Mutating a nanobody against L-rhamnose 1-dehydrogenase

The target was L-rhamnose 1-dehydrogenase (NAD(P)(+)) from the Terrabacteria group.

Target sequence: MQNVFLKGACIISEFSQRVVMITGGSRGIGGAIARGFGAEGARVVINHFKDDNNAADTAAIIRESGGETLTIDADVADSSQVGAMVAQVIETWGRIDILVCNAGICPFYDFLDISEEIWDRTLDVNLKGVFLVSQAVARHMVERGGGGRIIATSSISSMVGGTQQAHYCASKAGINLLIKSMALSLAPHQITCNAVLPGTVETALNRDALQDAAARIEYERKIPLGRVGQPDDITGAVMFLASQGAQWMTGSLIVIDGGTTSAFQ

Starting nanobody, numbered sequentially along the chain: QVKLQESGGGLVQPGESLTLSCAVSVRLDSGVNLGWYRQAPGKQREMVASIDGTDFTYYLDSVKGRFTVSRDNTKNTVKLQMNSLKPEDTAIYYCNAQDEETIIPVRYWGQGTQVTVSS

The predicted pose of the binder on its target:
């Protein structure tokens, strides 16, 4: 809040009292997005699958900052559970204004070791899950009227490949064109559909690997801004895409990678 | 630093059972994929069983129906129940952990535990 004319003034956020659903919202990027909306007074739905402790921790932080929360354990790859989750939110808060499709997995396997079951599960969570949740929420938004915002978390791996993640790359590339198709179909209903494409973001697990100075230098050398990203580095772009300032953005893919994919490595 | 410690290996007769256990030093949640690999003498290391952060399990074809992987996130453990053991299952068994939520391909390994099925 750097408004020269409003030093010290309390400004009610455009997100205050808005209902924001975040899939995979219990930790990492999803958790950071959830906390960002919560700090602005939103009513935040934290979806997770079998991640009760992290969901509770994130919910507590949001409540301490003045937001309201609802946590729902549901597998985004299961249409029945998705339907029940959306119904529960509508029963509780009457609407969904903003959807962030963030749930995803990246199990690493050498290409020749990717089984059909691993392939299917990855696509089910990362791609089918975006389809199922966004379709259910968009139906609600169309029936309710008044527009909406749908943002999906893709990846720079949707545009460039990496070893051990062929299945992940395929799933994230699918999100990109799904979002563009949804944008065209939902524009008559004033619903915008966009994706963010994060680069390398630190997690609790990979932080230990990055404590080695040589390993850290190697990863950060490939990032023009000179550091590995944090989950909060993604939050601002997602919230902007949900805001009034993004009202003419639909079908957009927004890279957030510290410059990594802007050049050959 | 992520540490993995296997236990439960040993010498058994064909048809018998063993349970391998692995203690993991980091809090287990849905973002951590866990698994068991094995390496027999003169062979490359191969994935035996894996359990992802949502409890979906994957198995090497030759162990399907005989081996069961499970995890207990409250105890920070992953287990491999090995039934109907065969001499072909003789190997060093390694516990593995990896992050499912980032594009950084980091894996952590235990020191391994020997399983020997007498011929």
């Amino acid at each position: 809040m750097q408004n020269v004319f409003l030093k010290g003034a309390c400004i009610i956020s455009e997100f205050s009292q808005r209902v924001v659903m975040i899939t995979g919202g219990s930790r990492g990027i999803g958790g950071a997005i959830a906390r960002g909306f919560g700090a602005e007074g939103a009513r935040v739905v934290i979806n997770h699958f079998k991640d009760d402790n992290n969901a509770a921790d994130t919910a507590a932080i949001i409540r301490e900052s003045g937001g309201e929360t609802l946590t729902i354990d549901a597998d985004v790859a299961d249409s029945s559970q998705v339907g029940a989750m959306v119904a529960q939110v509508i029963e509780t808060w009457g609407r969904i204004d903003i959807l962030v499709c963030n749930a995803g997995i990246c199990p690493f396997y050498d290409f020749l070791d990717i089984s059909e079951e691993i392939w299917d599960r990855t696509l089910d969570v990362n791609l089918k899950g975006v389809f199922l949740v966004s379709q259910a929420v968009a139906r609600h938004m169309v029936e309710r009227g008044g527009g909406g915002r749908i943002i999906a978390t893709s990846s720079i791996s949707s545009m460039v490949g990496g070893t051990q993640q062929a299945h992940y790359c395929a799933s994230k590339a699918g999100i990109n064109l799904l979002i563009k198709s949804m944008a065209l179909s939902l524009a008559p209903h004033q619903i915008t559909c966009n994706a963010v494409l994060p680069g390398t973001v630190e997690t609790a697990l990979n932080r230990d690997a990055l404590q080695d100075a040589a390993a850290r230098i190697e990863y950060e050398r490939k990032i023009p801004l000179g550091r590995v990203g944090q989950p909060d580095d993604i939050t601002g772009a997602v919230m902007f895409l949900a805001s009034q300032g993004a009202q003419w953005m639909t079908g957009s893919l927004i890279v957030i990678d510290g410059g990594t994919t802007s050049a050959f490595q | 630093q992520v540490k993995l410690q296997e236990s439960g290996g040993g010498l058994v007769q064909p048809g018998e059972s063993l349970t391998l256990s692995c203690a993991v030093s980091v809090r287990l949640d849905s973002g951590v994929n866990l698994g068991w690999y094995r390496q027999a003498p003169g062979k490359q290391r191969e994935m035996v069983a894996s359990i992802d952060g949502t409890d979906f399990t994957y198995y090497l074809d030759s162990v399907k129906g005989r081996f069961t992987v499970s995890r207990d996130n409250t105890k920070n453990t992953v287990k491999l129940q090995m039934n109907s053991l065969k001499p072909e299952d003789t190997a060093i068994y390694y516990c593995n952990a990896q992050d499912e939520e980032t594009i950084i391909p980091v894996r952590y390994w235990g020191q391994g535990t020997q399983v020997t099925v007498s011929s």

All structures and binding outcomes here were computed, not measured.

The first trial combined Y58D in the binder's CDR2 loop with R107H in CDR3. Y58 had rested against target E117 and I118, while R107 had hydrogen-bonded to the backbone of target F108. The variant's predicted affinity increased, and both mutations were kept. D58 stayed against I118 and gained a hydrogen bond to target S115, despite the like charge of E117 nearby. H107 kept the backbone bond, packed against F108 and added a hydrogen bond to target Q164. The new polar contacts may explain the gain, though neither mutation was tested alone.

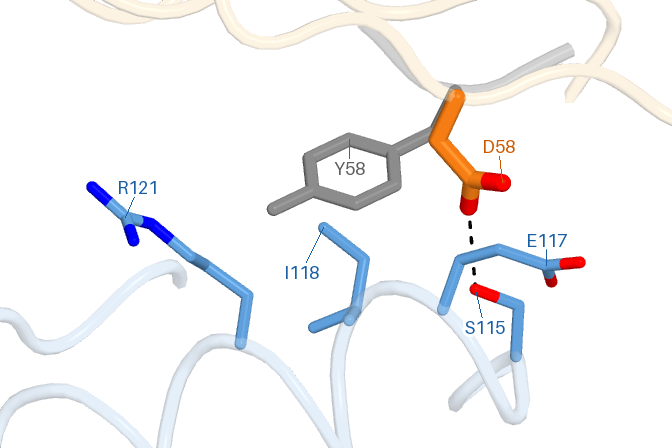
Y58D beside target S115, E117, I118 and R121, with the old side chain gray, the new one orange and target residues blue. The close-ups each come from a single predicted structure, whose polar contacts are dashed; the text goes by what most predictions agree on, which may be fewer bonds.

Trial 2 made G31P in CDR1, where the glycine had only grazed target R27. In the prediction, this seemed to hurt binding, and it was dropped. Proline packed against R27, but neighboring binder S30 lost its hydrogen bonds to target R27 and D51. The rigid ring may have bent the loop away from a useful shape.

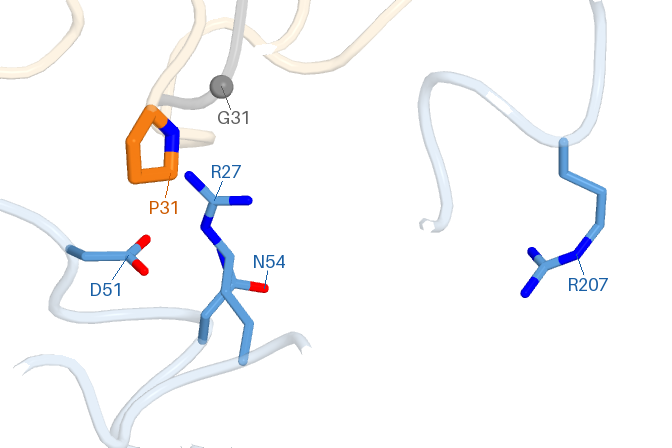
G31P with target R27, D51, N54 and R207.

Trial 3 made D29G, removing a CDR1 side chain that had no lasting contact with the target. The variant was predicted to perform worse than the best design so far. Glycine made no lasting contact either, so the contacts do not explain the result. Extra loop flexibility is one possible cause.

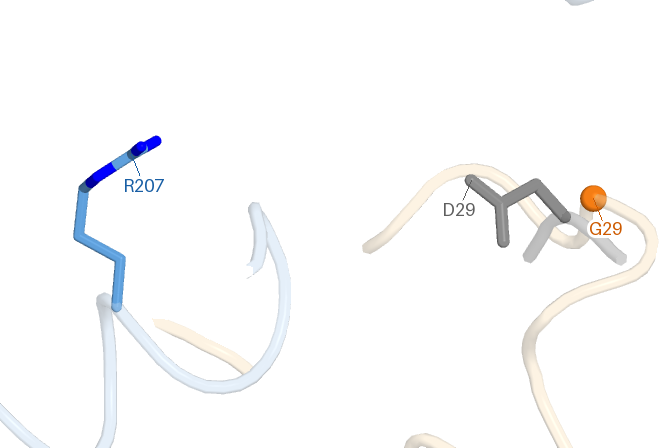
D29G with target R207.

Trial 4 made H107F in CDR3. The histidine had lain against target F108 and hydrogen-bonded to its backbone and to target Q164. Carrying H107F, the binder formed a weaker modelled interaction than the best design so far. Phenylalanine touched both residues but made neither bond, suggesting that this position benefits from a side chain able to hydrogen-bond, as both arginine and histidine can.

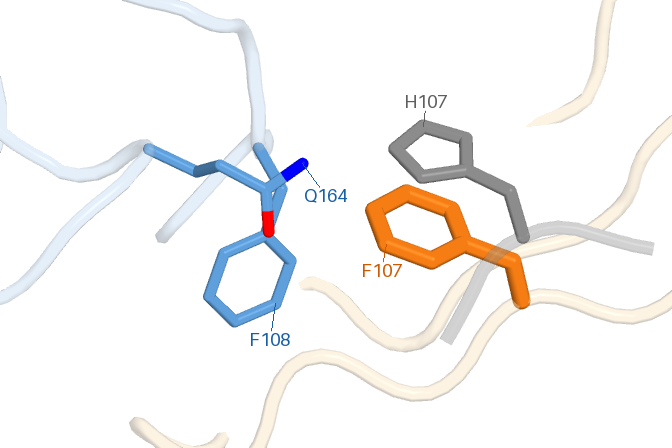
H107F with target F108 and Q164.

Trial 5 paired D29V in CDR1 with Y108Q in CDR3. D29 had no consistent partner, and Y108 had leaned on target Q211. Of the variant and the best design so far, the better predicted binder was the latter. V29 only brushed target N54, while Q108 settled against target L205. Losing the aromatic ring or the aspartate could each have mattered, and this trial could not separate them.

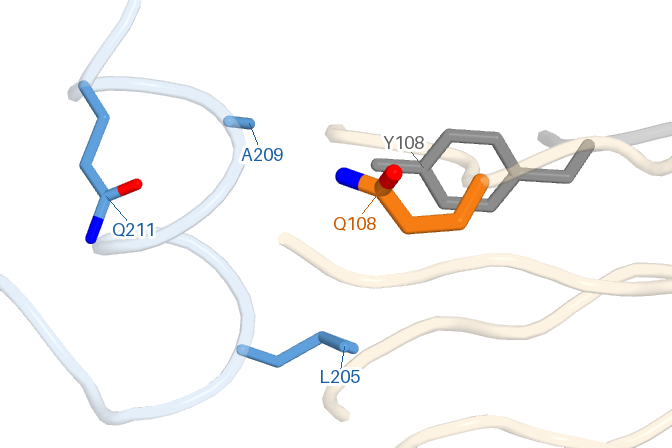
Y108Q with target L205, A209 and Q211.

Trial 6 made Y108F, taking the hydroxyl off the binder ring that lay against target Q211. Predicted affinity went up, and the mutation was carried forward. The phenylalanine touched target L210 as well as Q211, and binder V2 gained a backbone-to-backbone hydrogen bond with target A209, although binder H107 lost its bond to target Q164. A wholly nonpolar ring probably suited the leucine better.

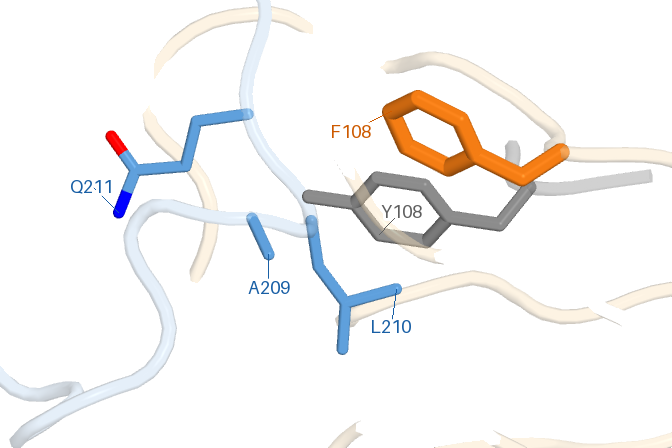
Y108F with target A209, L210 and Q211.

Trial 7 made V106L in CDR3, enlarging a residue that had scarcely reached target L210. Computed affinity decreased. Leucine packed against target N206, the binder shifted on the target, and binder V2 lost its hold on target A209 and L210. The longer side chain may not have fitted the previous arrangement.

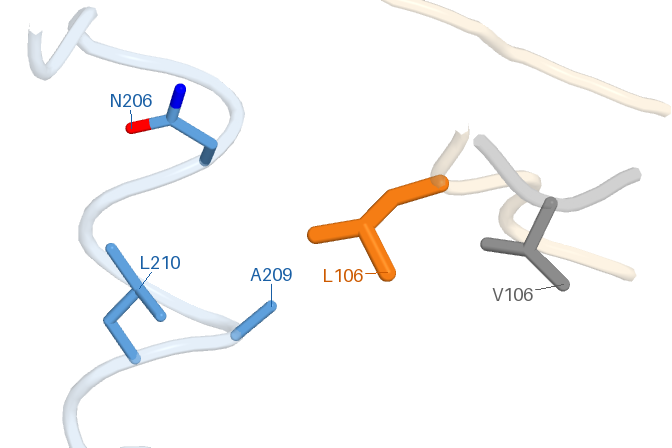
V106L with target N206, A209 and L210.

Trial 8 combined S30T in CDR1 with P105I in CDR3. S30 had hydrogen-bonded to target R27, while P105 had nestled against target F108 and Q164, its backbone bonding to the latter. The pair seemed to hurt predicted binding badly. T30 bonded to target R27 and D51, and I105 kept the packing but lost the backbone bond. The binder also moved, breaking the contacts of its V2 with target A209 and L210. Proline may have been holding CDR3 in shape, but neither mutation can be blamed alone.

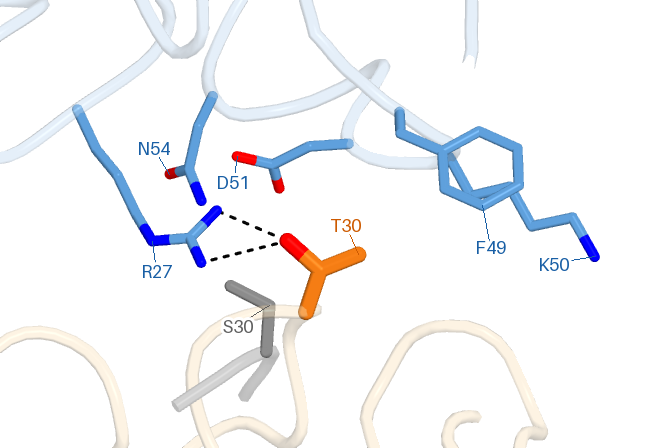
S30T with target R27, F49, K50, D51 and N54.

Trial 9 made F56A and D58L in CDR2. F56 had lain against target E117 and R121, and D58 had touched target E117 and I118 while hydrogen-bonding to S115. The variant was predicted to perform far worse than the best design so far. A56 had no stable contact, L58 retained only I118, and the binder changed position. Removing the like charge beside E117 apparently could not make up for losing the ring and the hydrogen bond together.

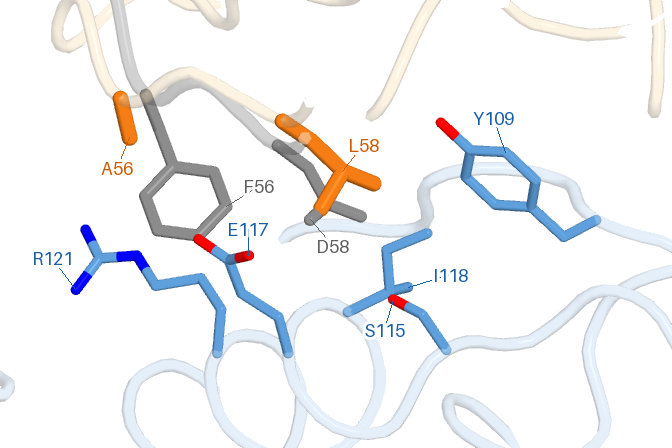
F56A and D58L with target Y109, S115, E117, I118 and R121.

Trial 10 made S30A in CDR1, removing the hydroxyl that bonded to target R27. The modelled interaction roughly matched that of the best design so far, and serine was retained. Alanine made only glancing contact with target R27 and D51, so the serine's hydrogen bond probably contributed little.

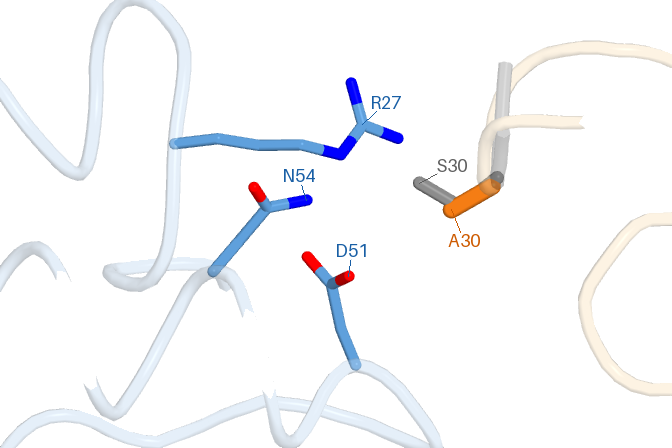
S30A with target R27, D51 and N54.

Trial 11 made E101D in CDR3. The glutamate had formed salt bridges with target R27 and R207, and had packed against and hydrogen-bonded to target T203. Of the two designs, the better predicted binder was the variant, which became the best design so far. D101 kept both salt bridges, bonded to T203 through its own backbone, and touched target A204 as well. The shorter side chain likely held the same charge in a snugger fit.

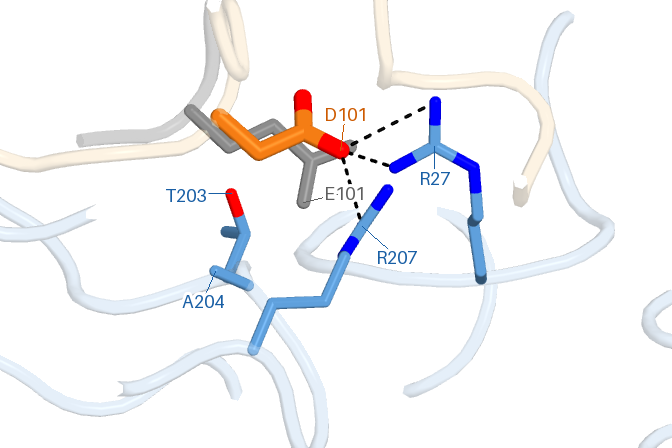
E101D with target R27, T203, A204 and R207.

Trial 12 made T54V in CDR2, where threonine had rested on target F49 and bonded through its backbone to target K50. Predicted affinity went down. Valine kept both contacts and added packing against K50, so the local contacts offer no clear explanation. Farther away, binder T102 and I103 lost contact with target Q211 and R216, respectively, which may have contributed.

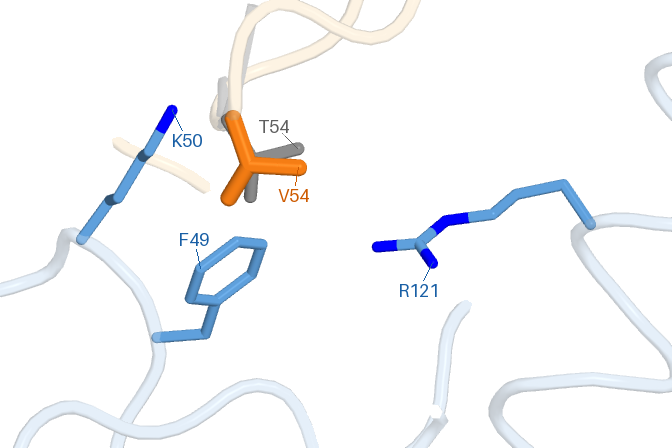
T54V with target F49, K50 and R121.

Trial 13 paired S50G in CDR2 with E100K in CDR3. S50 had skimmed target Y109 and I118, while E100 had packed against target I105 and C106 and hydrogen-bonded to the C106 backbone. The variant's computed affinity decreased sharply. G50 only grazed Y109. K100 still touched I105 and bonded backbone to backbone with C106, but it brought a positive charge near target R27, and the binder shifted. Repulsion is a plausible cause, though the glycine may have contributed too.

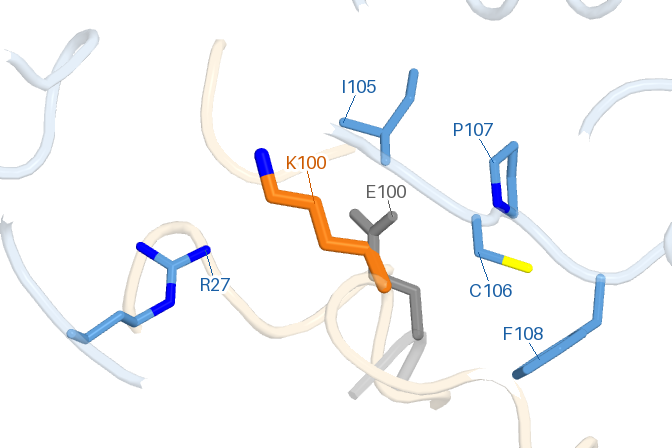
E100K with target R27, I105, C106, P107 and F108.

Trial 14 made V106L in the design now carrying D101, where the valine had lightly touched target F108 and D212. The mutation seemed to hurt predicted binding and was not kept. Leucine merely brushed target F108, N206 and A209. The binder shifted, its V2 and V26 left target L210, and V2 lost its bond to A209. As in trial 7, the extra bulk appeared to unsettle the surrounding interface.

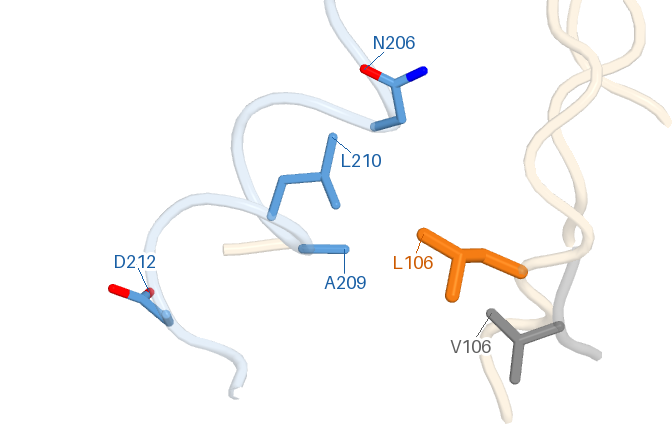
V106L with target N206, A209, L210 and D212.

The best design overall came from trial 11 and carried Y58D, E101D, R107H and Y108F. It was predicted to bind far better than the starting nanobody, with a confidently modelled interface.

Final sequence: QVKLQESGGGLVQPGESLTLSCAVSVRLDSGVNLGWYRQAPGKQREMVASIDGTDFTDYLDSVKGRFTVSRDNTKNTVKLQMNSLKPEDTAIYYCNAQDEDTIIPVHFWGQGTQVTVSS

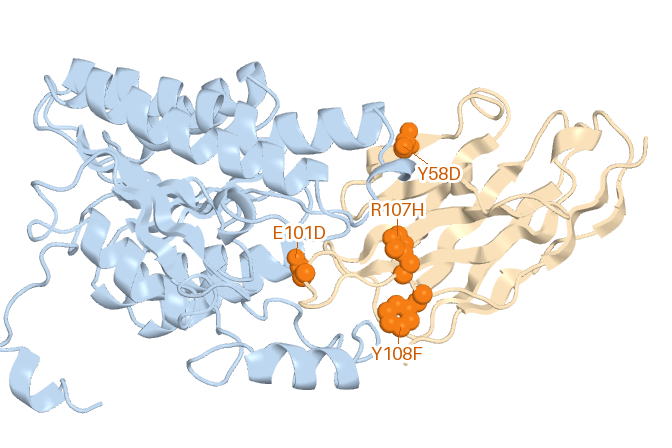
The final complex, with the target pale blue, the binder pale orange and the side chains that differ from the start as orange spheres.

Against this target, the predictions favor an interface led by CDR3, with acidic residues facing the target's arginines. Binder D101 bridges target R27 and R207, where aspartate did better than glutamate, and binder D99 adds a salt bridge to R207. Nonpolar side chains supply much of the rest. Binder F108, V2, V26 and V32 gather around target L210, binder I103 and I104 meet target Y219, and binder P105 sits against target F108 and Q164. Binder position 107 is best served by a hydrogen-bonding side chain, such as histidine, that reaches the backbone of target F108. In CDR2, the favored combination is threonine at 54, an aromatic ring at 56 against target R121, and aspartate at 58 bonding to target S115.

On the binder, the predictions tolerate alanine at 30 but argue against glycine at 29, proline at 31, valine at 54, leucine at 106 and phenylalanine at 107, as well as D29V with Y108Q. The largest predicted losses came from pairs: S30T with P105I, F56A with D58L, and S50G with E100K. Every variant that shifted the binder and pulled its V2 off target L210 fared worse, so the predictions favor mutations that refine the fit while leaving that contact in place.